The target was the Gcv operon activator from Pseudomonadota.

Target sequence: MNERTIETLVDRLLSVAPLLKAIAEEGSFAGAADRLDLDPSAVSHRIRALERLLGLTLFERTTRRVVPTRSGAILCDASRDVVSELTRALAAAREVRRLPTIRLSVMSSLAMKWLVPRLPLAREAGIDVSVEIMEGLVELGHAGVDAALRFGVGPYPGLHSRRLLRCSLQPVVAPSLVRKNAAPMDPLVPDGLLLLGDTGSGRWSGLVAWETYARGLGRTIDPAVSRQDFDRADVMLQAAIGGLGIALGRTLLIEDDIANGLLVPIGPPVPIDASYWLVTSHEQAGSEAIEALARWLSGLLSTAGPDGAKAGHL

Starting binder sequence: MKKDKDDDKEKRIYIIFIEYKNKNGTTYPAPFAVFGPRKNLEKEAKKLAKRFFPDYTVSKSYYKAV

Predicted complex (target, then binder):
């Protein structure tokens, strides 16, 4: 009668998780042995013993390298996750801090154009975030990130969604293009200039299209106008700064470029049916760390006010 | 007042702000970058208001230099 229980096998897996992680990352028993300060023959012996205990073959040896089997890949991936979680937990336990670090998923454009420049302010407020760049769907909870900053119609089914700010579209250009024109520019009659757009690799389904901007003004756009699309808004905006054309900017993504004189607006903002959201699991939504993050984000967005001190009347 | 003939003729980038009211009386500032002398800004603001807000009442317009 085999008396091995799943708990006993899991205990053995926990004891060798760093080894499984090292072998998968190094691609050799010798590389893993060096990383862990072990004799290479001891590594091979431990893996054979583990394979016998589990009744599984975890690695295939070729003349060139060691690669995981399908079963081996599953256990190596799990070992990586366990080691990472324990490493993070140990670091947090050693720090006498009030709030734990938040793993925050952020889309690249929002991170680049808005959040990352404000991380010093977060630090001053005691908000400790680890920013992870993700364009697509992210798993929340113990196996993924703690929170996500999302752009979309929302809310997100099965998740706690807090609306931070409704988005508007606003056309922007480099100052150099404004200087080339004797009359006010009209982005919907661009007169040979490129209209720059963000397709988001199909994620937006027209939410941020020039047609959506035009419709918001009660206007249309000639289908013959020259266009150039990008799959990321931050790349589109960088091209606009370089003078390539008129970019259709978005709330949060353009404010710093305008403040720094790199871009200037040439049309009214048009509200759209998309917002920026703070998204968490329902379990984590009320945690002290997430509530502190939410308050910090909301406070930052509510204090962004206009400066009219130098305005002249017309 | 800091007013010079050269300032009025000097071409530079200005942001014209046009505030308009919808049917509910809500005011919305809209910014428009233009290049030209300060003396032309009133004319350019009227062109922009007519082009972008033909069905709305313009409550005020103002500008800032860039």
């Amino acid at each position: 009668m085999n008396e091995r229980t799943i708990e006993t096998l899991v205990d053995r897996l926990l004891s060798v998780a760093p080894l499984l992680k090292a072998i998968a990352e190094e691609g050799s028993f010798a590389g893993a042995a060096d990383r862990l300060d072990l004799d290479p023959s001891a590594v091979s012996h431990r893996i054979r013993a583990l394979e016998r205990l589990l009744g599984l073959t975890l690695f295939e040896r070729t003349t060139r390298r060691v690669v995981p089997t399908r079963s081996g890949a599953i256990l190596c991936d799990a070992s990586r996750d366990v080691v990472s979680e324990l490493t993070r937990a140990l670091a947090a336990a050693r720090e006498v801090r009030r709030l734990p670090t938040i793993r925050l998923s952020v889309m690249s454009s929002l991170a680049m154009k808005w959040l990352v420049p404000r991380l010093p302010l977060a630090r001053e407020a005691g908000i400790d975030v680890s920013v992870e760049i993700m364009e697509g769907l992210v798993e929340l909870g113990h196996a993924g990130v703690d929170a996500a900053l999302r752009f979309g119609v929302g809310p997100y089914p099965g998740l706690h969604s807090r609306r931070l700010l409704r988005c508007s579209l606003q056309p922007v250009v480099a100052p150099s293009l404004v200087r080339k024109n004797a009359a006010p520019m009209d982005p919907l009659v661009p007169d040979g200039l490129l209209l720059l757009g963000d397709t988001g690799s199909g994620r937006w389904s027209g939410l941020v299209a020039w047609e959506t901007y035009a419709r918001g003004l009660g206007r249309t756009i000639d289908p013959a106008v020259s266009r150039q699309d990008f799959d990321r808004a931050d790349v589109m905006l960088q091209a606009a700064i370089g003078g390539l054309g008129i970019a259709l900017g978005r709330t949060l993504l353009i404010e710093d470029d305008i403040a720094n004189g790199l871009l200037v607006p040439i049309g009214p903002p048009v509200p759209i049916d998309a917002s920026y959201w703070l998204v968490t699991s329902h379990e984590q939504a009320g945690s002290e760390a997430i509530e502190a993050l939410a308050r910090w984000l909301s406070g930052l967005l509510s204090t962004a006010g206009p400066d009219g001190a130098k305005a002249g009347h017309l | 007042m800091k007013k010079d003939k050269d300032d009025d003729k000097e071409k530079r980038i200005y942001i014209i702000f046009i505030e308009y009211k919808n049917k509910n009386g809500t005011t919305y500032p809209a910014p428009f970058a233009v290049f030209g002398p300060r003396k032309n800004l009133e004319k350019e603001a009227k062109k922009l208001a007519k082009r972008f807000f033909p069905d709305y009442t313009v409550s005020k317009s103002y500008y800032k230099a860039v």

All structures and outcomes described here were computed, and none was measured in an experiment.

## Round 1

With F35Y, E44D and S61V, the binder's predicted grip on the target was tighter than before. On the binder's second strand, Y35 lay against target V178 and R179 just as phenylalanine had, and on its second helix the shorter D44 still reached target P184. V61, on the third strand, kept a backbone hydrogen bond to target L314 and added packing against it.

Elsewhere, binder R51 gained a hydrogen bond to the backbone of target M185, while binder I13 lost touch with target V178. Valine suits strands and nonpolar neighbours, which may have helped, but no edit was tested alone. All three were carried forward in the new running best.

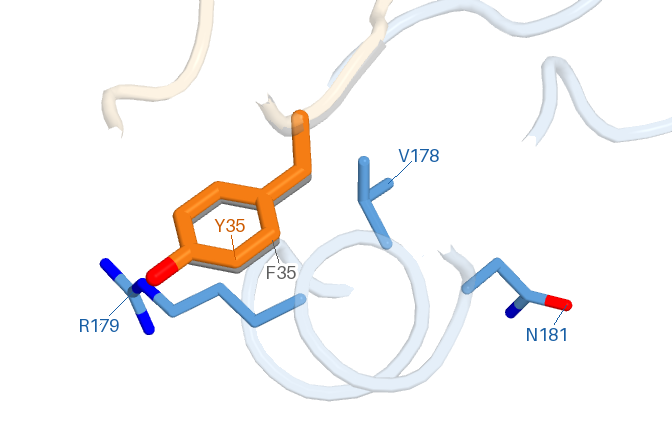
F35Y beside target V178, R179 and N181, with the old side chain in gray, the new one in orange and target residues in blue. The close-ups each come from a single predicted structure, whose polar contacts are dashed; the text goes by what most predictions agree on, which may be fewer bonds.

## Round 2

In terms of predicted binding, P29V, F52V and Y63R made the binder far inferior to the running best. F52, on the second helix, had spanned a nonpolar patch formed by target P187, L217 and P268, whereas the smaller valine reached only P268. Binder Y63 had rested along target G312, H313 and L314, with a backbone hydrogen bond to G312, and arginine kept none of this.

Binder position 29 had no lasting contact either way. The pose shifted, and binder V61 lost its hydrogen bond to target L314. The loss of either aromatic ring could have been costly, and the edits were dropped.

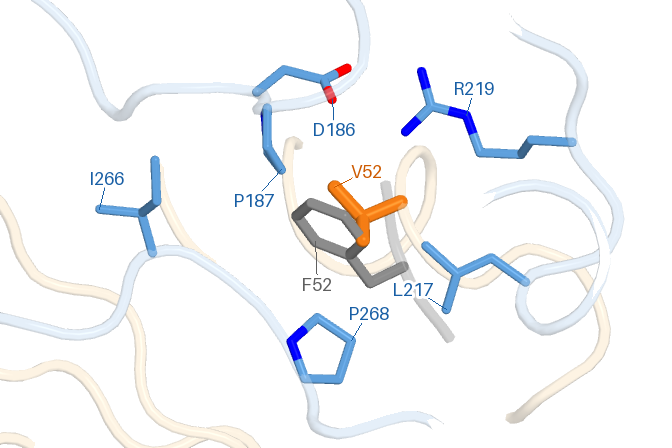
F52V among target P187, L217, I266 and P268.

## Round 3

Where P31I, L48Y and F52W were made, the binder's predicted affinity fell steeply. Binder P31 had sat against target P265, binder L48 against target P184, and binder F52 in its nonpolar patch. The variant could not be placed reliably, so its new contacts were unknown. All three replacements were bulkier, which made crowding a plausible cause. None was kept.

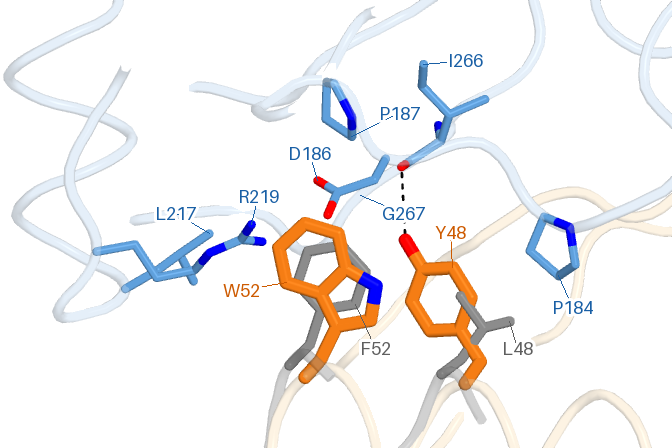
F52W and L48Y near target P184, P187, L217 and I266.

## Round 4

The F17I, Y35M and L48A variant had a looser modelled grip than the running best. Methionine at binder position 35 held on to target R179 but lost V178, and alanine at 48 no longer reached target P184. Binder position 17 stayed out of steady contact.

Binder F32 also came away from target G267 and P268, although binder P31 gained a backbone hydrogen bond to G267. Thinner packing around target V178 and P184 probably contributed to the decline, and the running best stood.

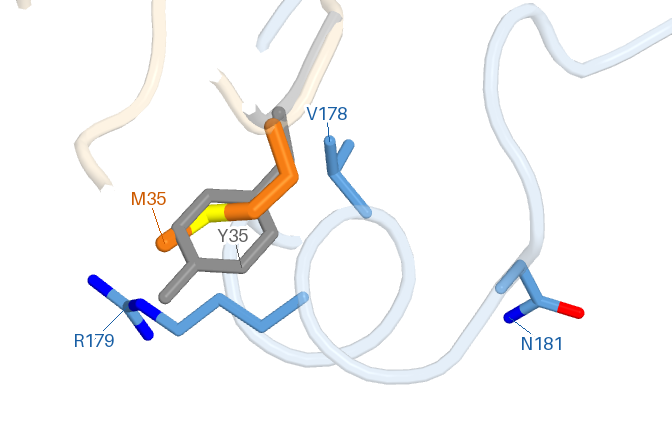
Y35M next to target V178, R179 and N181.

## Round 5

F17Y, P29V, P31A and L48I made the binder superior to the running best in predicted binding. On the second strand, V29 now brushed target A309 and G312, where proline had made no steady contact. A31 traded proline's packing on target P265 for light touches on Q170, P265 and G267. Binder I48 stayed on target P184, and binder Y17 remained off the interface.

The pose shifted, bringing binder V34 onto target A183 and taking binder L41 and V61 off target L314. These contacts did not clearly explain the gain. Proline lacks a backbone NH and fits poorly within strands, so removing two may have let the second strand settle better. All four edits were carried forward.

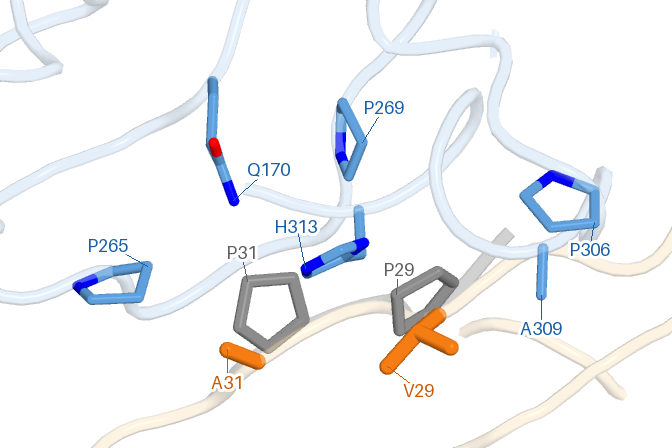
P31A and P29V with target Q170, P265, P269 and A309.

## Round 6

With Y35F, D44E and F52H, computed affinity dropped sharply. The binder took up a different pose, in which H52 only grazed target D186 and the contacts with P187, L217 and P268 were gone. Binder F35 kept target R179 but not V178, and binder E44 just skimmed target P184.

Two of these edits restored starting residues, so suspicion fell mainly on the polar histidine, a poor match for a nonpolar patch. The set was discarded.

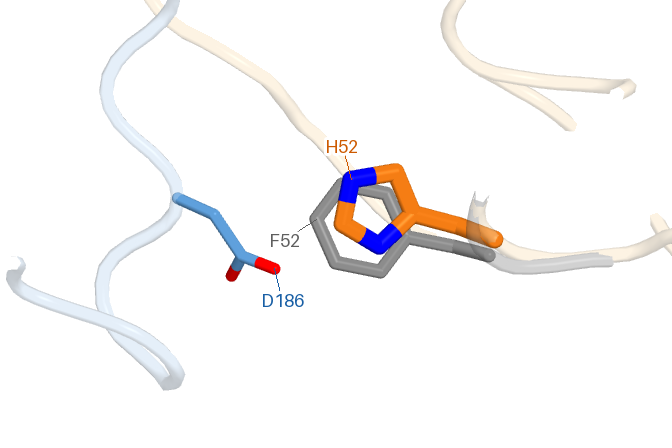
F52H near target D186, with the old binder laid onto the new pose.

## Round 7

The I13Q, A33Y, I48K and F52E variant was predicted to hold the target far more loosely, and no dependable pose emerged. In the running best, binder I13 on the first strand lay against target P175 and R179. Binder A33 sat on target V264 and formed a backbone hydrogen bond with P265.

Tyrosine may have been too large where the backbones met. The other edits put polar or charged groups on nonpolar contact sites, where shedding water is costly. The running best was unchanged.

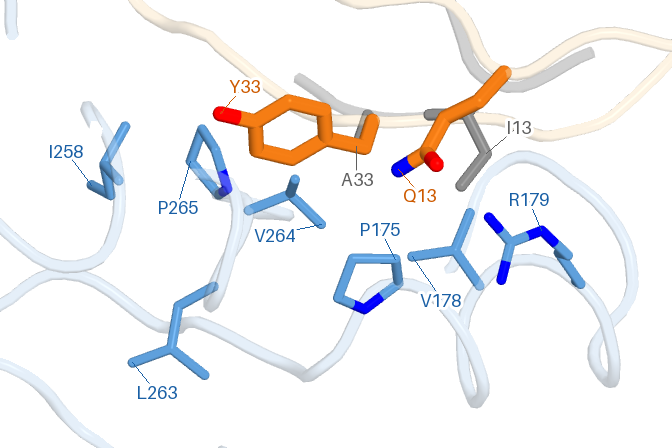
A33Y and I13Q near target P175, R179, V264 and P265, with the variant laid onto the earlier pose.

## Round 8

For binding the target, I13Y, A30M and F52L were predicted to leave the binder far inferior to the running best. Binder A30 had nestled against target P268, as had F52, but the variant's position was too uncertain to read contacts from.

Leucine preserved the nonpolar character of binder position 52 without its flat ring, which may not have been enough. The larger side chains at 13 and 30 could also have interfered. These edits were set aside.

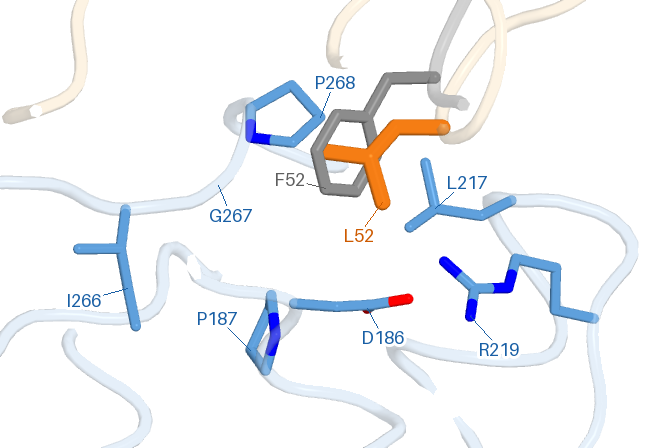
F52L among target P187, L217 and P268, with the variant laid onto the earlier pose.

## Round 9

Where Y28H, F32H, K47R and R51Q were made, expected affinity slipped. Binder R51 had formed a salt bridge with target D186 and hydrogen bonds to the backbone of P184 and M185. Neutral glutamine still touched and hydrogen-bonded to D186, but lost both the charge pairing and the backbone bonds. Binder H28 gave up target G312, while binder R47 stayed on target P184.

In a shifted pose, binder H32 left target G267 and P268 for P184, M185 and I266, hydrogen-bonding to the backbone of the latter two. The new bonds apparently did not repay the losses, and the edits were not kept.

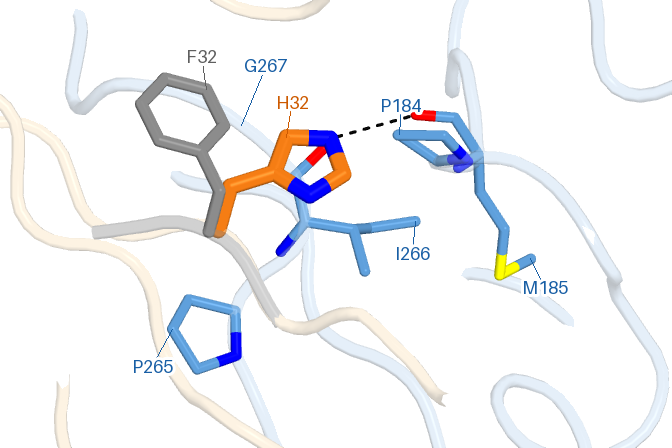
F32H near target P184, M185, I266 and G267, with the old binder laid onto the new pose.

## Round 10

The predicted grip of the V29L, F32G and A33L variant was much looser than that of the running best, and no trustworthy arrangement of the complex was found. Glycine removed the binder ring that had covered target G267 and P268, and it tends to destabilize strands. Leucine at binder position 33, like tyrosine earlier, may have obstructed backbone pairing with target P265. Binder V29 had only faint contacts to lose. Nothing was carried forward.

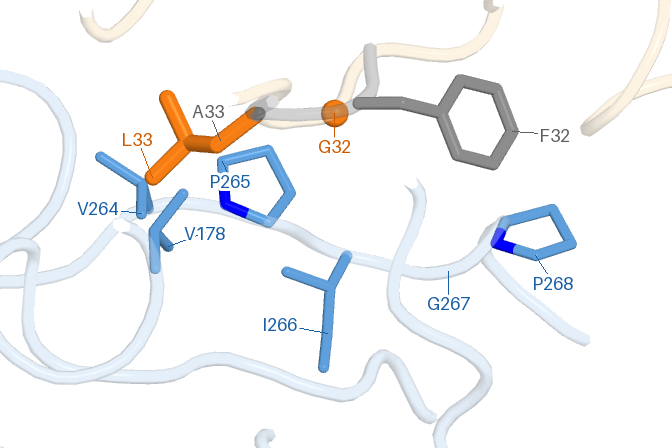
A33L and F32G along target V264 to P268, with the variant laid onto the earlier pose.

## Round 11

In modelled binding, A30N, R38Y, D44Q and R51M made the binder inferior to the running best. Binder M51 still lay against target D186 but could supply neither arginine's salt bridge nor its hydrogen bonds. Binder N30 moved from target P268 to P269, binder Q44 lightly touched target N181 to P184, and binder position 38 stayed clear of the target.

Binder V34 also lost target A183 and P184. As in round 9, a weaker hold on this target loop was a likely cause, and the edits were dropped.

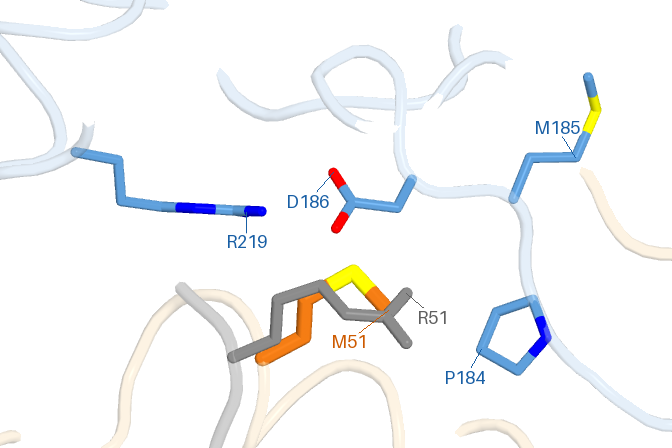
R51M beside target P184, M185 and D186.

## Round 12

With V29E, F32L and D44Y, predicted affinity was roughly preserved. Binder L32 kept the contacts with target G267 and P268 and added I266, suggesting that a sizeable nonpolar side chain could serve here without a ring. Binder E29 settled against target K310, and binder Y44 against target A183. The added contacts brought no clear advantage, so the running best stayed.

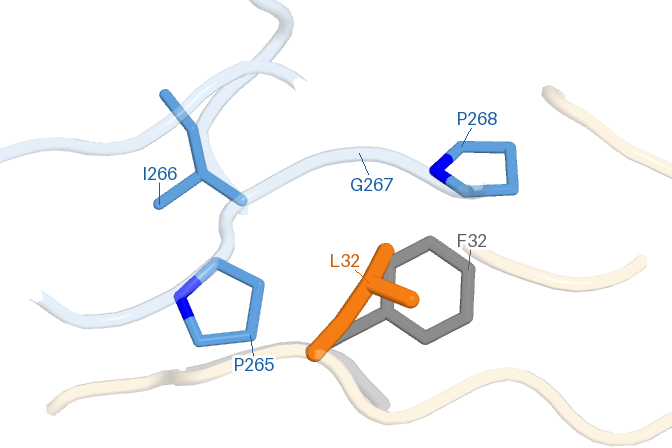
F32L over target I266, G267 and P268.

## Round 13

The A30N, A31V, F32Y and F52Y variant had a far looser computed grip. Binder N30 stayed on target P268, binder V31 pressed against target P265, and binder Y32 covered target I266 to P268. Binder Y52 retained target L217 and P268 but lost P187.

Such modest contact changes did not account for so large a fall. Burying a tyrosine hydroxyl in the nonpolar patch was one possible cost, although the other edits could not be excluded. The variant was rejected.

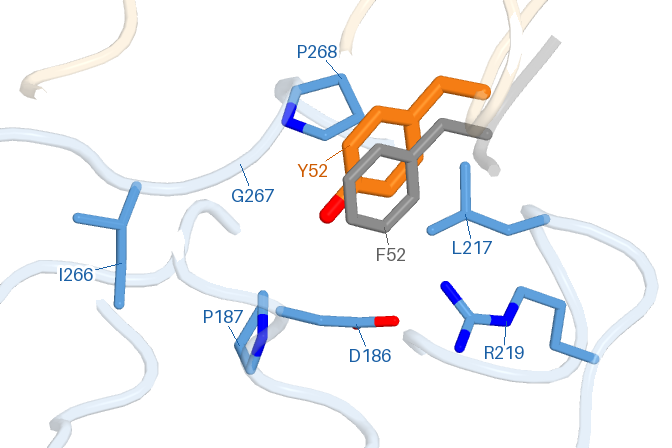
F52Y among target P187, L217 and P268.

## Round 14

T27H, V34L and F52G left the binder far inferior to the running best in predicted binding. Without a side chain, binder G52 scarcely reached target P268 and lost P187 and L217. Binder L34 kept target P184 but not A183, and binder position 27 had no steady contact before or after.

The pose shifted, binder K47 left target P184, and binder R51 lost its hydrogen bonds to the target backbone. This suggested that F52 also helped hold its helix against the target loop. The edits were not kept.

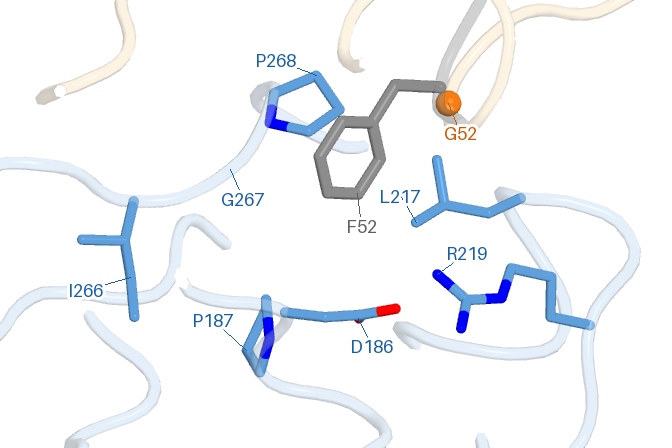
F52G with target D186, P187, L217 and P268.

## The resulting design

The best design overall came from round 5 and carried F17Y, P29V, P31A, F35Y, E44D, L48I and S61V. It was predicted to bind far better than the starting design, and its interface was modelled with confidence.

Final binder sequence: MKKDKDDDKEKRIYIIYIEYKNKNGTTYVAAFAVYGPRKNLEKDAKKIAKRFFPDYTVSKVYYKAV

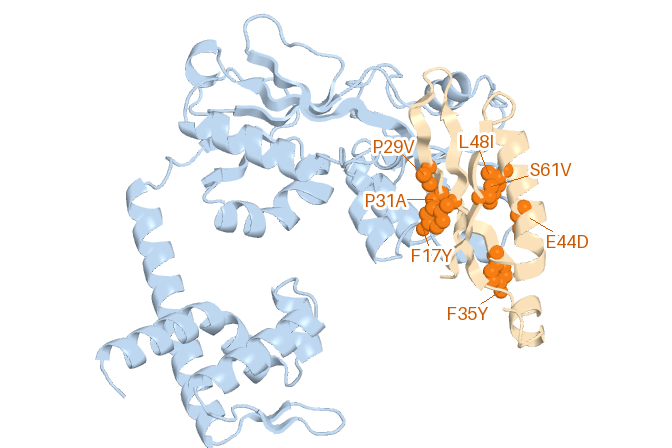
The whole final complex, with the target in pale blue, the binder in pale orange and side chains that differ from the start as orange spheres.

## What the predictions favored

The predictions favored phenylalanine at binder position 52, against target P187, L217 and P268. Every variant that replaced it fared far worse, though always alongside other edits. On the same helix, they favored arginine at 51 to pair with target D186 and the adjacent backbone, and leucine or isoleucine at 48 to cover target P184.

Along the binder's second strand, they favored alanine at 33 where the backbone paired with target P265, alanine at 30 and phenylalanine or leucine at 32 over target P268, and tyrosine at 35 on target V178 and R179. Nonpolar binder I13 and V34 added packing nearby, while binder positions 29 and 44 appeared more tolerant.

The changes to avoid, as far as grouped edits could show, were bulk at binder position 33, loss of the charge at 51, and very small or polar side chains at 32, 48 and 52.